# Minibinder mutations against an RlpA-like protein from Pucciniales

The target was an RlpA-like double-psi beta-barrel domain-containing protein from the rust fungi (Pucciniales), possibly a single domain of it.

Target sequence: MTTSYKAATSSIAPTTTTYEPKSTPASNPDTFSGRITWYNPSVGIGACGTANSDEDHVLALNSAQYPGQCGKKIKIKGNGKEVSATVMDECPTCGHGDLDLSPAVFKRIAELDVGTLPVTWNFV

Starting 71-residue minibinder: QLSPIERRIERLKKEAIKAIRELIKAGAFEGLSRKEKDAIVIEKVREILDAKGGYPEFILNNVTHAATKLV

Modelled complex:
Amino acid sequence: MTTSYKAATSSIAPTTTTYEPKSTPASNPDTFSGRITWYNPSVGIGACGTANSDEDHVLALNSAQYPGQCGKKIKIKGNGKEVSATVMDECPTCGHGDLDLSPAVFKRIAELDVGTLPVTWNFV
Amino acid sequence: QLSPIERRIERLKKEAIKAIRELIKAGAFEGLSRKEKDAIVIEKVREILDAKGGYPEFILNNVTHAATKLV
Repeated sequence: MTTSYKAATSSIAPTTTTYEPKSTPASNPDTFSGRITWYNPSVGIGACGTANSDEDHVLALNSAQYPGQCGKKIKIKGNGKEVSATVMDECPTCGHGDLDLSPAVFKRIAELDVGTLPVTWNFV
Repeated sequence: QLSPIERRIERLKKEAIKAIRELIKAGAFEGLSRKEKDAIVIEKVREILDAKGGYPEFILNNVTHAATKLV
């Protein structure tokens, strides 16, 4: 008859030096900066494969950041306002950090005739 | 009720769509990747807007987005 023991040793290697041991998130690029514009999702089918209306809270993500992001939510801050929207399309004329918003989302931040303004945003 | 900027954009969309339909008829998009198709549409829309004295980037983005849906 042998007694079972719980292995409680902590003699595993003391550190992994490849992560950021400082615990500072300063180098983590979670927040992006760019400009917003607006478009009409009701025209055609979005690159994510769904039909949307201009009243849907959707956006087209710039081509540099678009791959793999279909269905992801983004929180957008600009003009003292904050709104969330879902990635449902790709914007091939947009640069890195830029977002093309449905009119419903853009209107939460500014009037459509403003056309473009700076924002920060992050995936949620 | 379309605002003046929205009406202007709609007119530009109609012109761009007409031009892209002519390119489709000419076979300009056959066998191309999505990126190649987008590049042709972007170039054509930019050409149209430049011929009108240029337009702000948000008009380019809006008109191009609509036109890319044709191809």

The site included the target's strand residues Thr37, Trp38, Asp89 and Asp100, the stretches Tyr39–Ala47 and Pro92–Cys94, and a patch from Leu112 to Thr116. The binder faced it with three helices. All structures and outcomes here were computed, not measured.

Every mutation was in the binder, and each mutant was made from, and compared with, the best design so far.

## 1. N61D

N61D ranked far worse than the starting design. Asn61, in helix 3, had hydrogen-bonded to target Thr93, but the mutant could not be placed reliably on the target. Aspartate lacks the amide's hydrogen-bond donor, and its charge may have been unwelcome near target Asp100.

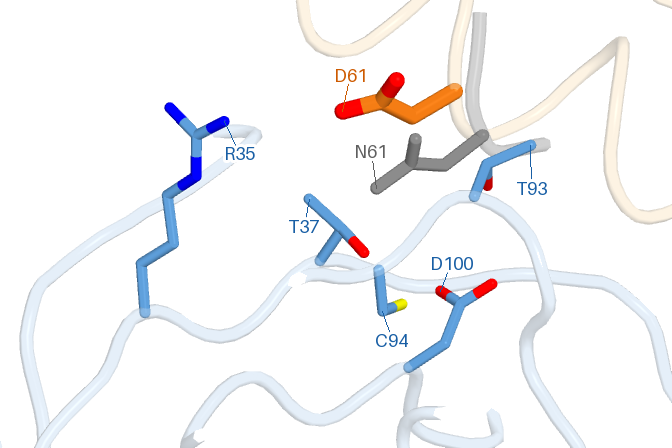
N61D near target Thr37, Thr93 and Asp100, with the old side chain gray, the new one orange and target residues blue. Throughout, dashed lines are the polar contacts of just the one model drawn; the description keeps to bonds found in a majority of the models.

## 2. H65R

H65R was predicted to impair binding severely. His65, in helix 3, had rested against target Tyr39 and hydrogen-bonded to Asp89. Arginine kept the Tyr39 contact but traded that bond for a salt bridge with target Asp100, and binder Asn61 lost its bond to Thr93. The new charge pair apparently did not make up for these losses.

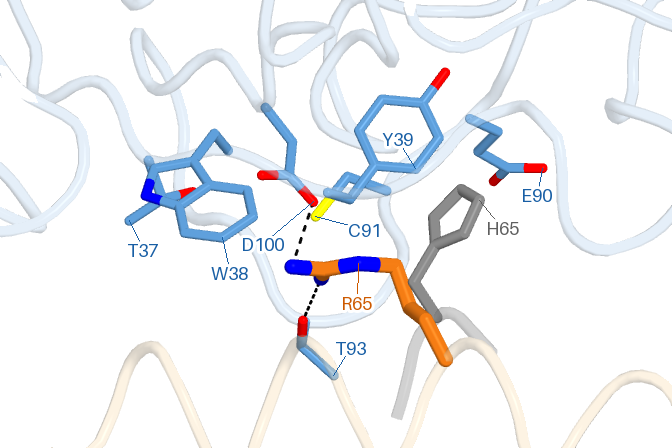
H65R with target Tyr39, Thr93 and Asp100.

## 3. K69R

With K69R, predicted binding was reduced. Both side chains at this helix 3 position touched target Val43 and Gly44, hydrogen-bonded to the Ile45 backbone and formed a salt bridge with Asp89. The contacts did not explain the drop.

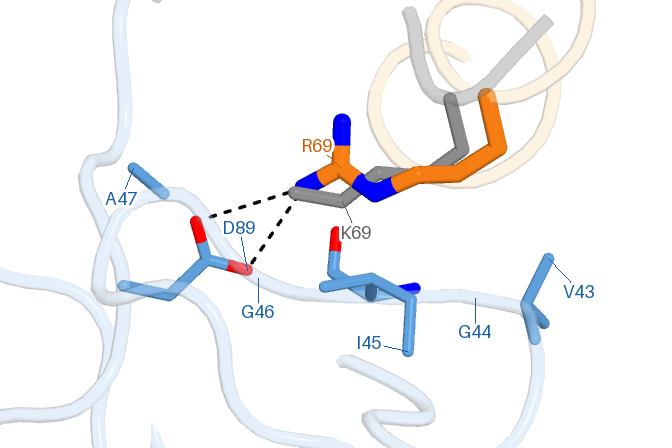
K69R beside target Val43, Gly44, Ile45 and Asp89.

## 4. E6Q

E6Q ranked better and was carried forward. Glu6, in helix 1, had lain against target Trp38 and Leu112. Glutamine kept only Trp38, while binder Ser3 gained a hydrogen bond to target Asp113. Removing a negative charge near Asp113 probably helped, even though binder Glu57 now sat near the like-charged target Asp98.

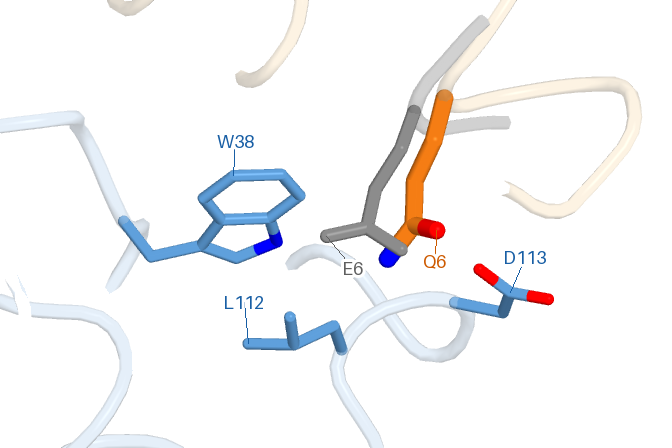
E6Q with target Trp38, Leu112 and Asp113.

## 5. F58W

F58W was predicted to improve binding and joined E6Q in the best design so far. Phe58, in helix 3, had covered target Thr37 and Gly115; tryptophan also reached Trp38 and Thr116, suggesting that the larger ring filled this surface more completely. Binder Gln6 gained a hydrogen bond to target Asp113, and the Glu57–Asp98 approach disappeared.

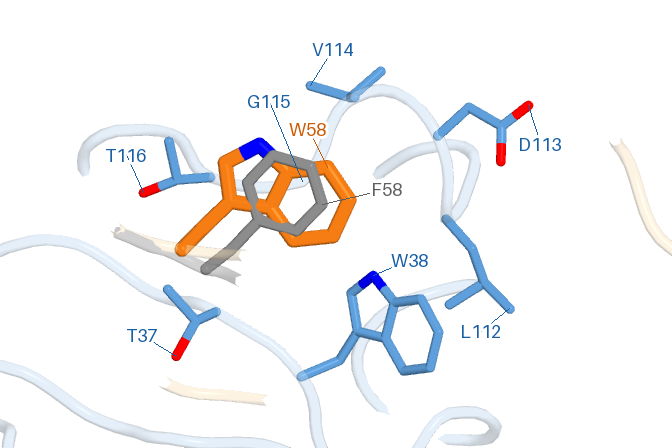
F58W against target Thr37, Trp38, Gly115 and Thr116.

## 6. W58H

By the model, W58H was less likely to bind. The smaller ring retained target Thr37 and Gly115 but no longer reached Trp38 or Thr116, and binder Gln6 lost its bond to Asp113. Aromatic character alone seemed insufficient.

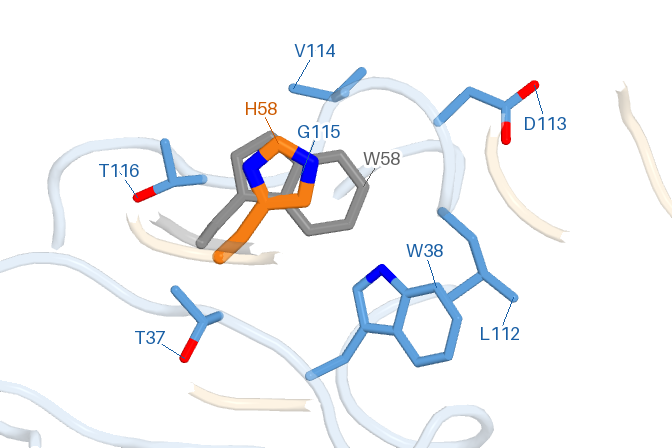
W58H among target Thr37, Trp38, Gly115 and Thr116.

## 7. W58N

W58N ranked worse. Asparagine gave up the same contacts as histidine, and binder Glu57 again approached target Asp98. A short polar side chain probably could not replace tryptophan's broad surface.

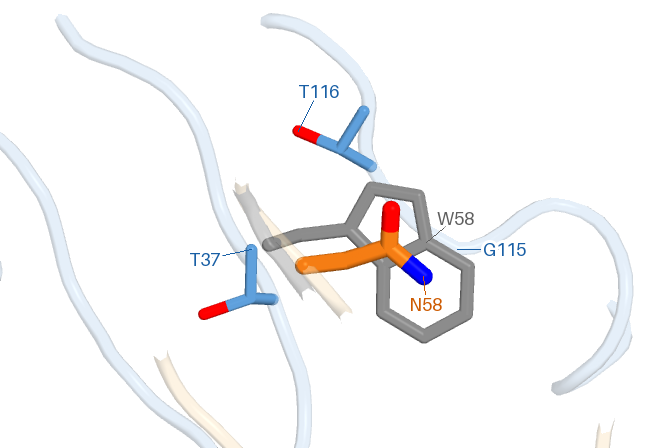
W58N near target Thr37, Gly115 and Thr116, with the old binder laid onto the new pose.

## 8. K13R+A66H

K13R+A66H was predicted to be strongly deleterious. In helix 1, arginine preserved Lys13's hydrogen bond to target Asn40. In helix 3, histidine pressed against target Val43, which Ala66 had only grazed. Binder Lys69 lost its Val43 contact, while His65 gained a bond to target Asp100. Crowding at Val43 was plausible, but neither mutation was isolated.

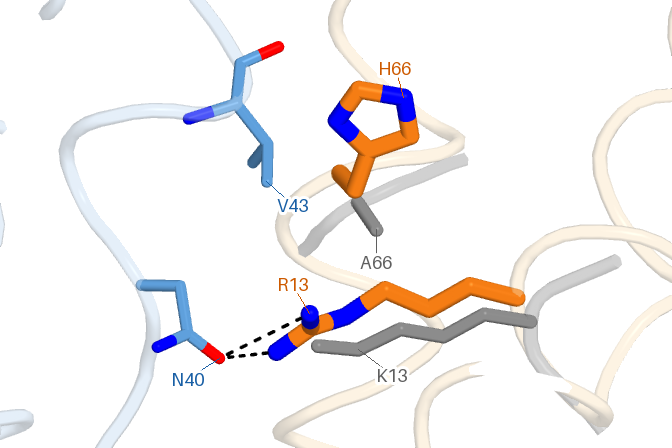
K13R+A66H beside target Asn40 and Val43.

## 9. Q6L+K69H

Predicted binding fell sharply with Q6L+K69H. Leu6 touched target Trp38, Leu112 and Asp113, but the hydrogen bonds from binder positions 3 and 6 to Asp113 vanished. His69 kept target Gly44, lost Val43 and Ile45, and met Asp89 with a hydrogen bond instead of a salt bridge. Either mutation could have been responsible, and added contacts from binder His65 to target Cys91 and Asp100 did not rescue the pair.

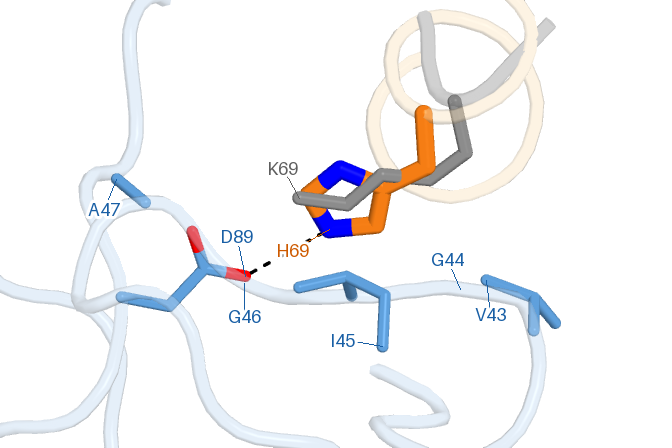
K69H with target Val43, Gly44, Ile45 and Asp89.

## 10. N61K+H65R

N61K+H65R left predicted binding essentially unchanged and was not kept. Lys61 merely brushed target Thr93, losing the hydrogen bond. Arg65 stayed against Tyr39, formed salt bridges with Asp89 and Asp100, and bonded to the Glu90 backbone. These gains may have offset the losses, which included binder Asp38 and Thr64 leaving target Pro92 and Thr93, respectively. The cost of H65R thus appeared to depend on context.

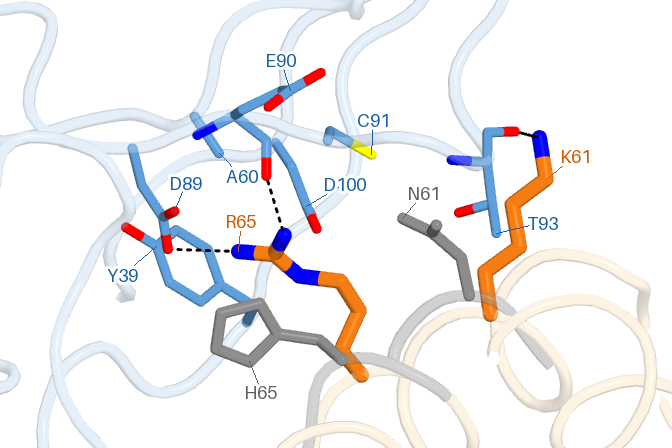
N61K+H65R among target Tyr39, Asp89, Glu90, Thr93 and Asp100.

## 11. K13R+K69R

K13R+K69R was predicted to be beneficial, and both mutations were carried forward with E6Q and F58W. Arg13 kept the hydrogen bond to target Asn40 and also lay along Asn40 and Val43. Arg69 retained the Asp89 salt bridge and shifted from Val43 toward Ile45, with which it made a backbone-to-backbone hydrogen bond.

Binder Ile17, Asn62 and His65 gained contacts with target Val43, Trp38 and the Glu90 backbone, respectively. K69R had ranked worse alone, but on an earlier design, so the credit could not be divided.

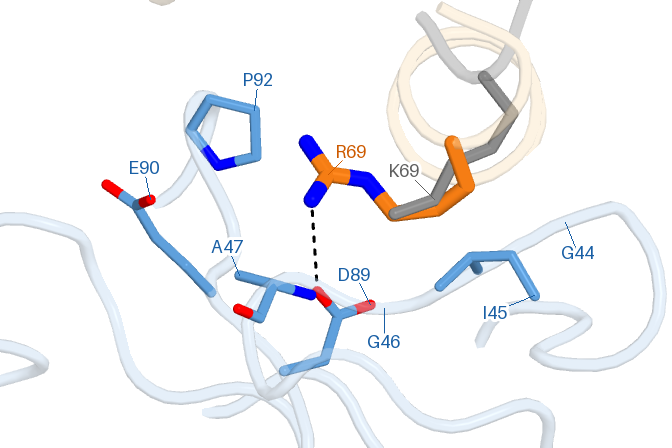
K69R next to target Gly44, Ile45 and Asp89.

## 12. A66V

A66V ranked worse. Valine touched target Val43 as alanine had, but binder Arg13 and Ile17 came away from Val43, and Arg13 no longer lay along Asn40. The branched side chain may have crowded out its neighbours, consistent with the A66H mutant.

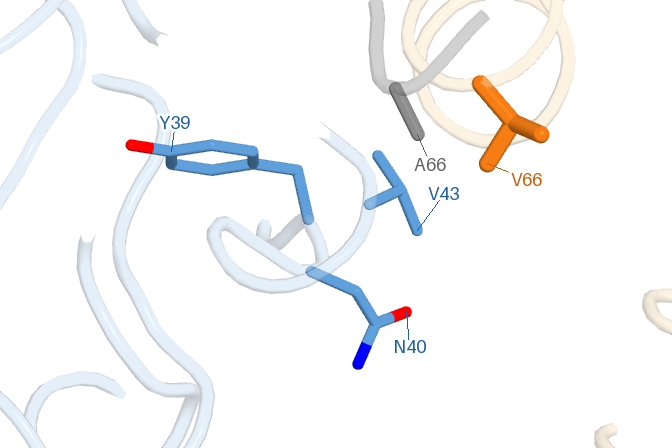
A66V with target Tyr39, Asn40 and Val43.

## 13. H65L

H65L was much less likely to bind, by the model. His65 had by now been touching target Tyr39, Cys91, Pro92 and Asp100, and hydrogen-bonding to Asp89, Asp100 and the Glu90 backbone. Leucine retained only Tyr39, and binder Asn61 lost a bond to target Thr37. A nonpolar side chain probably left this acidic pocket short of hydrogen-bond partners.

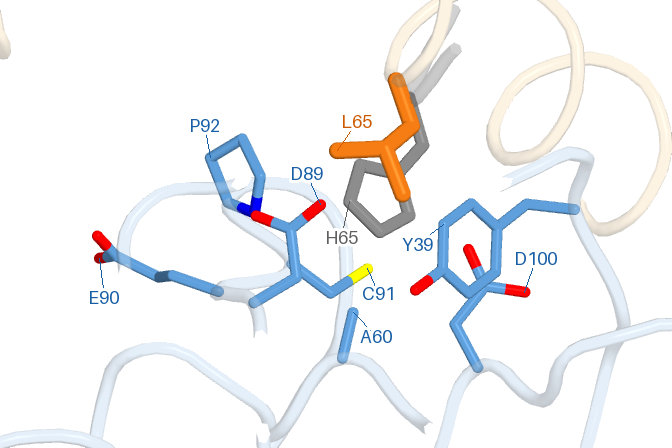
H65L among target Tyr39, Asp89, Glu90, Pro92 and Asp100.

## 14. W58F

The reversion W58F was predicted to impair binding greatly. Tryptophan had spanned target Trp38, Gly115 and Thr116, whereas phenylalanine reached only Gly115. As with histidine and asparagine, binder Gln6 lost its bond to Asp113, suggesting that the large ring also helped to seat helix 1.

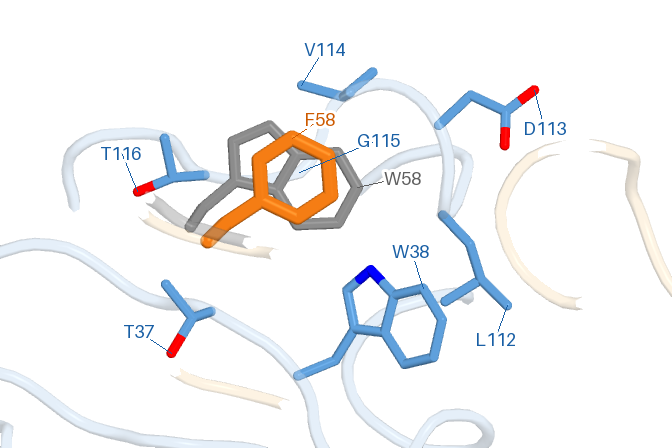
W58F against target Trp38, Gly115 and Thr116.

## 15. R69Q

Predicted binding was reduced by R69Q. Glutamine kept target Gly44 and Ile45 and added a Pro41 contact and a bond to the Gly44 backbone. However, the Asp89 salt bridge became a neutral hydrogen bond, and binder His65 and Thr68 left target Pro92. The positive charge seemed worth more than the added contacts.

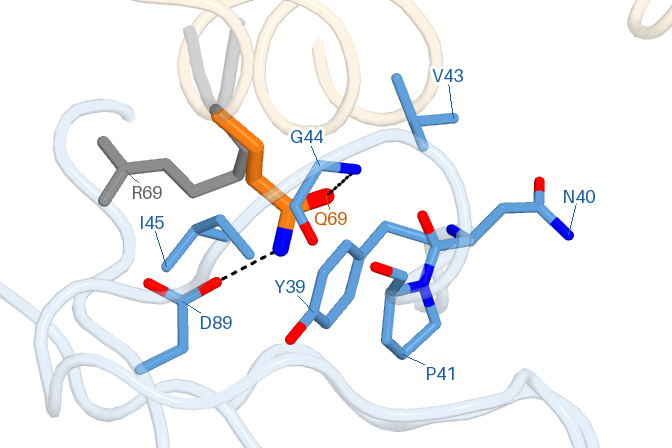
R69Q with target Pro41, Gly44, Ile45 and Asp89.

## 16. E43R

E43R was predicted to be neutral and was not kept. Neither side chain at this helix 2 position made lasting contact with the target, which probably explained why reversing the charge mattered so little.

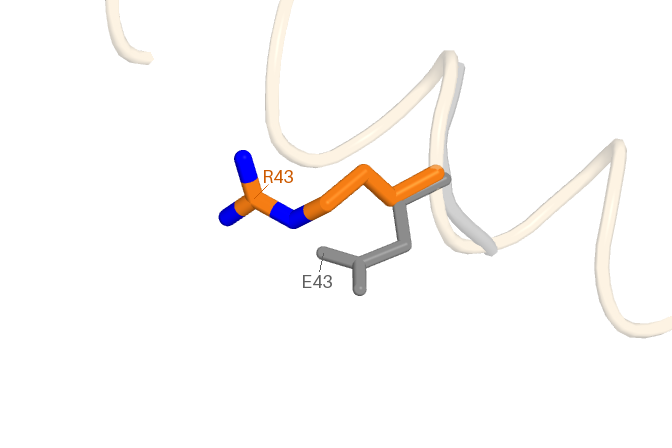
E43R, with no target residue close enough to be drawn.

## 17. I5F

I5F ranked far worse. Ile5, in helix 1, had only skimmed target Asp113, and phenylalanine lay against it. Binder Asn62 lost its close fit with target Trp38, and His65 and Thr68 left Pro92, although Arg69 gained a bond to the Glu90 backbone. The bulky ring, a poor partner for a carboxylate, may have shifted the whole binder.

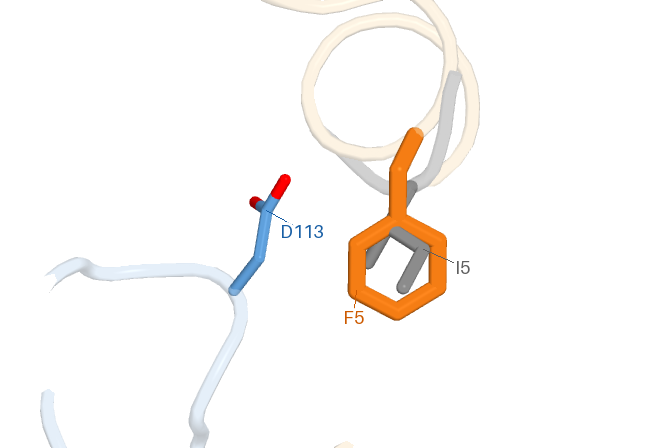
I5F beside target Asp113.

## 18. D38Q+L70Y

D38Q+L70Y was predicted to be highly deleterious. In helix 2, glutamine touched target Pro92 as aspartate had. In helix 3, tyrosine lost Leu70's contact with target Val43, as did binder Arg13 and Ile17. A new salt bridge from binder Arg34 to target Glu90 did not compensate. Disruption around Val43 was a plausible cause, though the mutations were not tested separately.

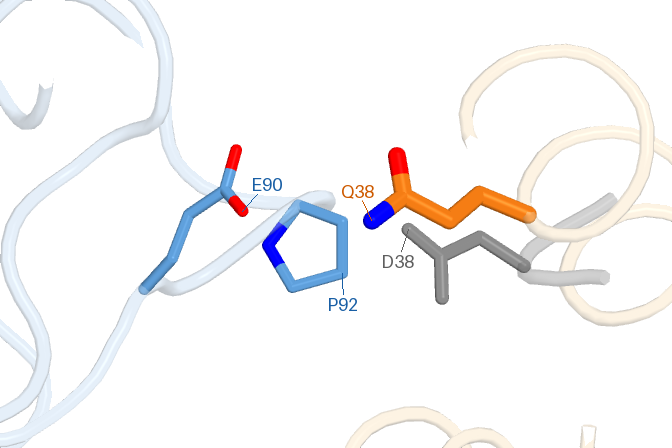
D38Q near target Glu90 and Pro92.

## The final design

The best design overall was E6Q+K13R+F58W+K69R, from mutant 11. It ranked far better than the start, and its interface was predicted with confidence.

Final sequence: QLSPIQRRIERLRKEAIKAIRELIKAGAFEGLSRKEKDAIVIEKVREILDAKGGYPEWILNNVTHAATRLV

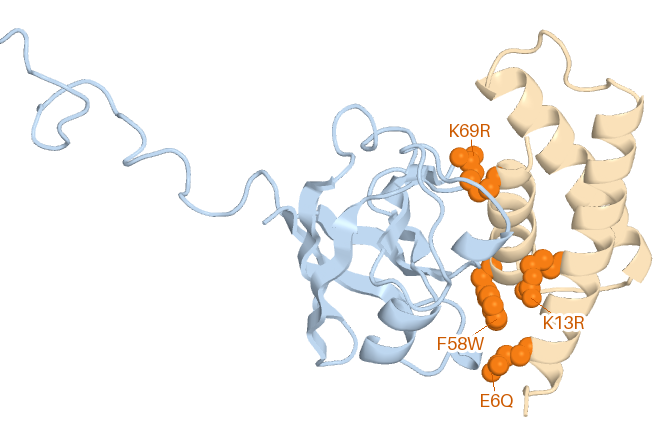
The final complex, with the target pale blue, the binder pale orange and side chains that differ from the start as orange spheres.

## What this target wants from a binder

Helix 3 carried most of the modelled interface. The predictions favored tryptophan at binder position 58, across target Trp38, Gly115 and Thr116; every smaller residue tried ranked lower. They favored Asn61, bonding to target Thr37, Thr93 and Asp100, and His65, bonding into the Asp89–Asp100 pocket. Lys61 with Arg65 only matched this pair. Position 69 did best with a positive charge for target Asp89, with arginine favored over lysine only alongside Arg13 in the later design.

On helix 1, the predictions favored a neutral amide at position 6, which joined Ser3 in bonding to target Asp113. Target Val43 was best enclosed by Arg13, Ile17, a small Ala66 and Leu70.

The predictions argued against acidic residues at binder positions 6 and 61, leucine or a lone arginine substitution at 65, and extra bulk at 5 and 66. Tyrosine at 70 was also suspect, though seen only in a double mutant.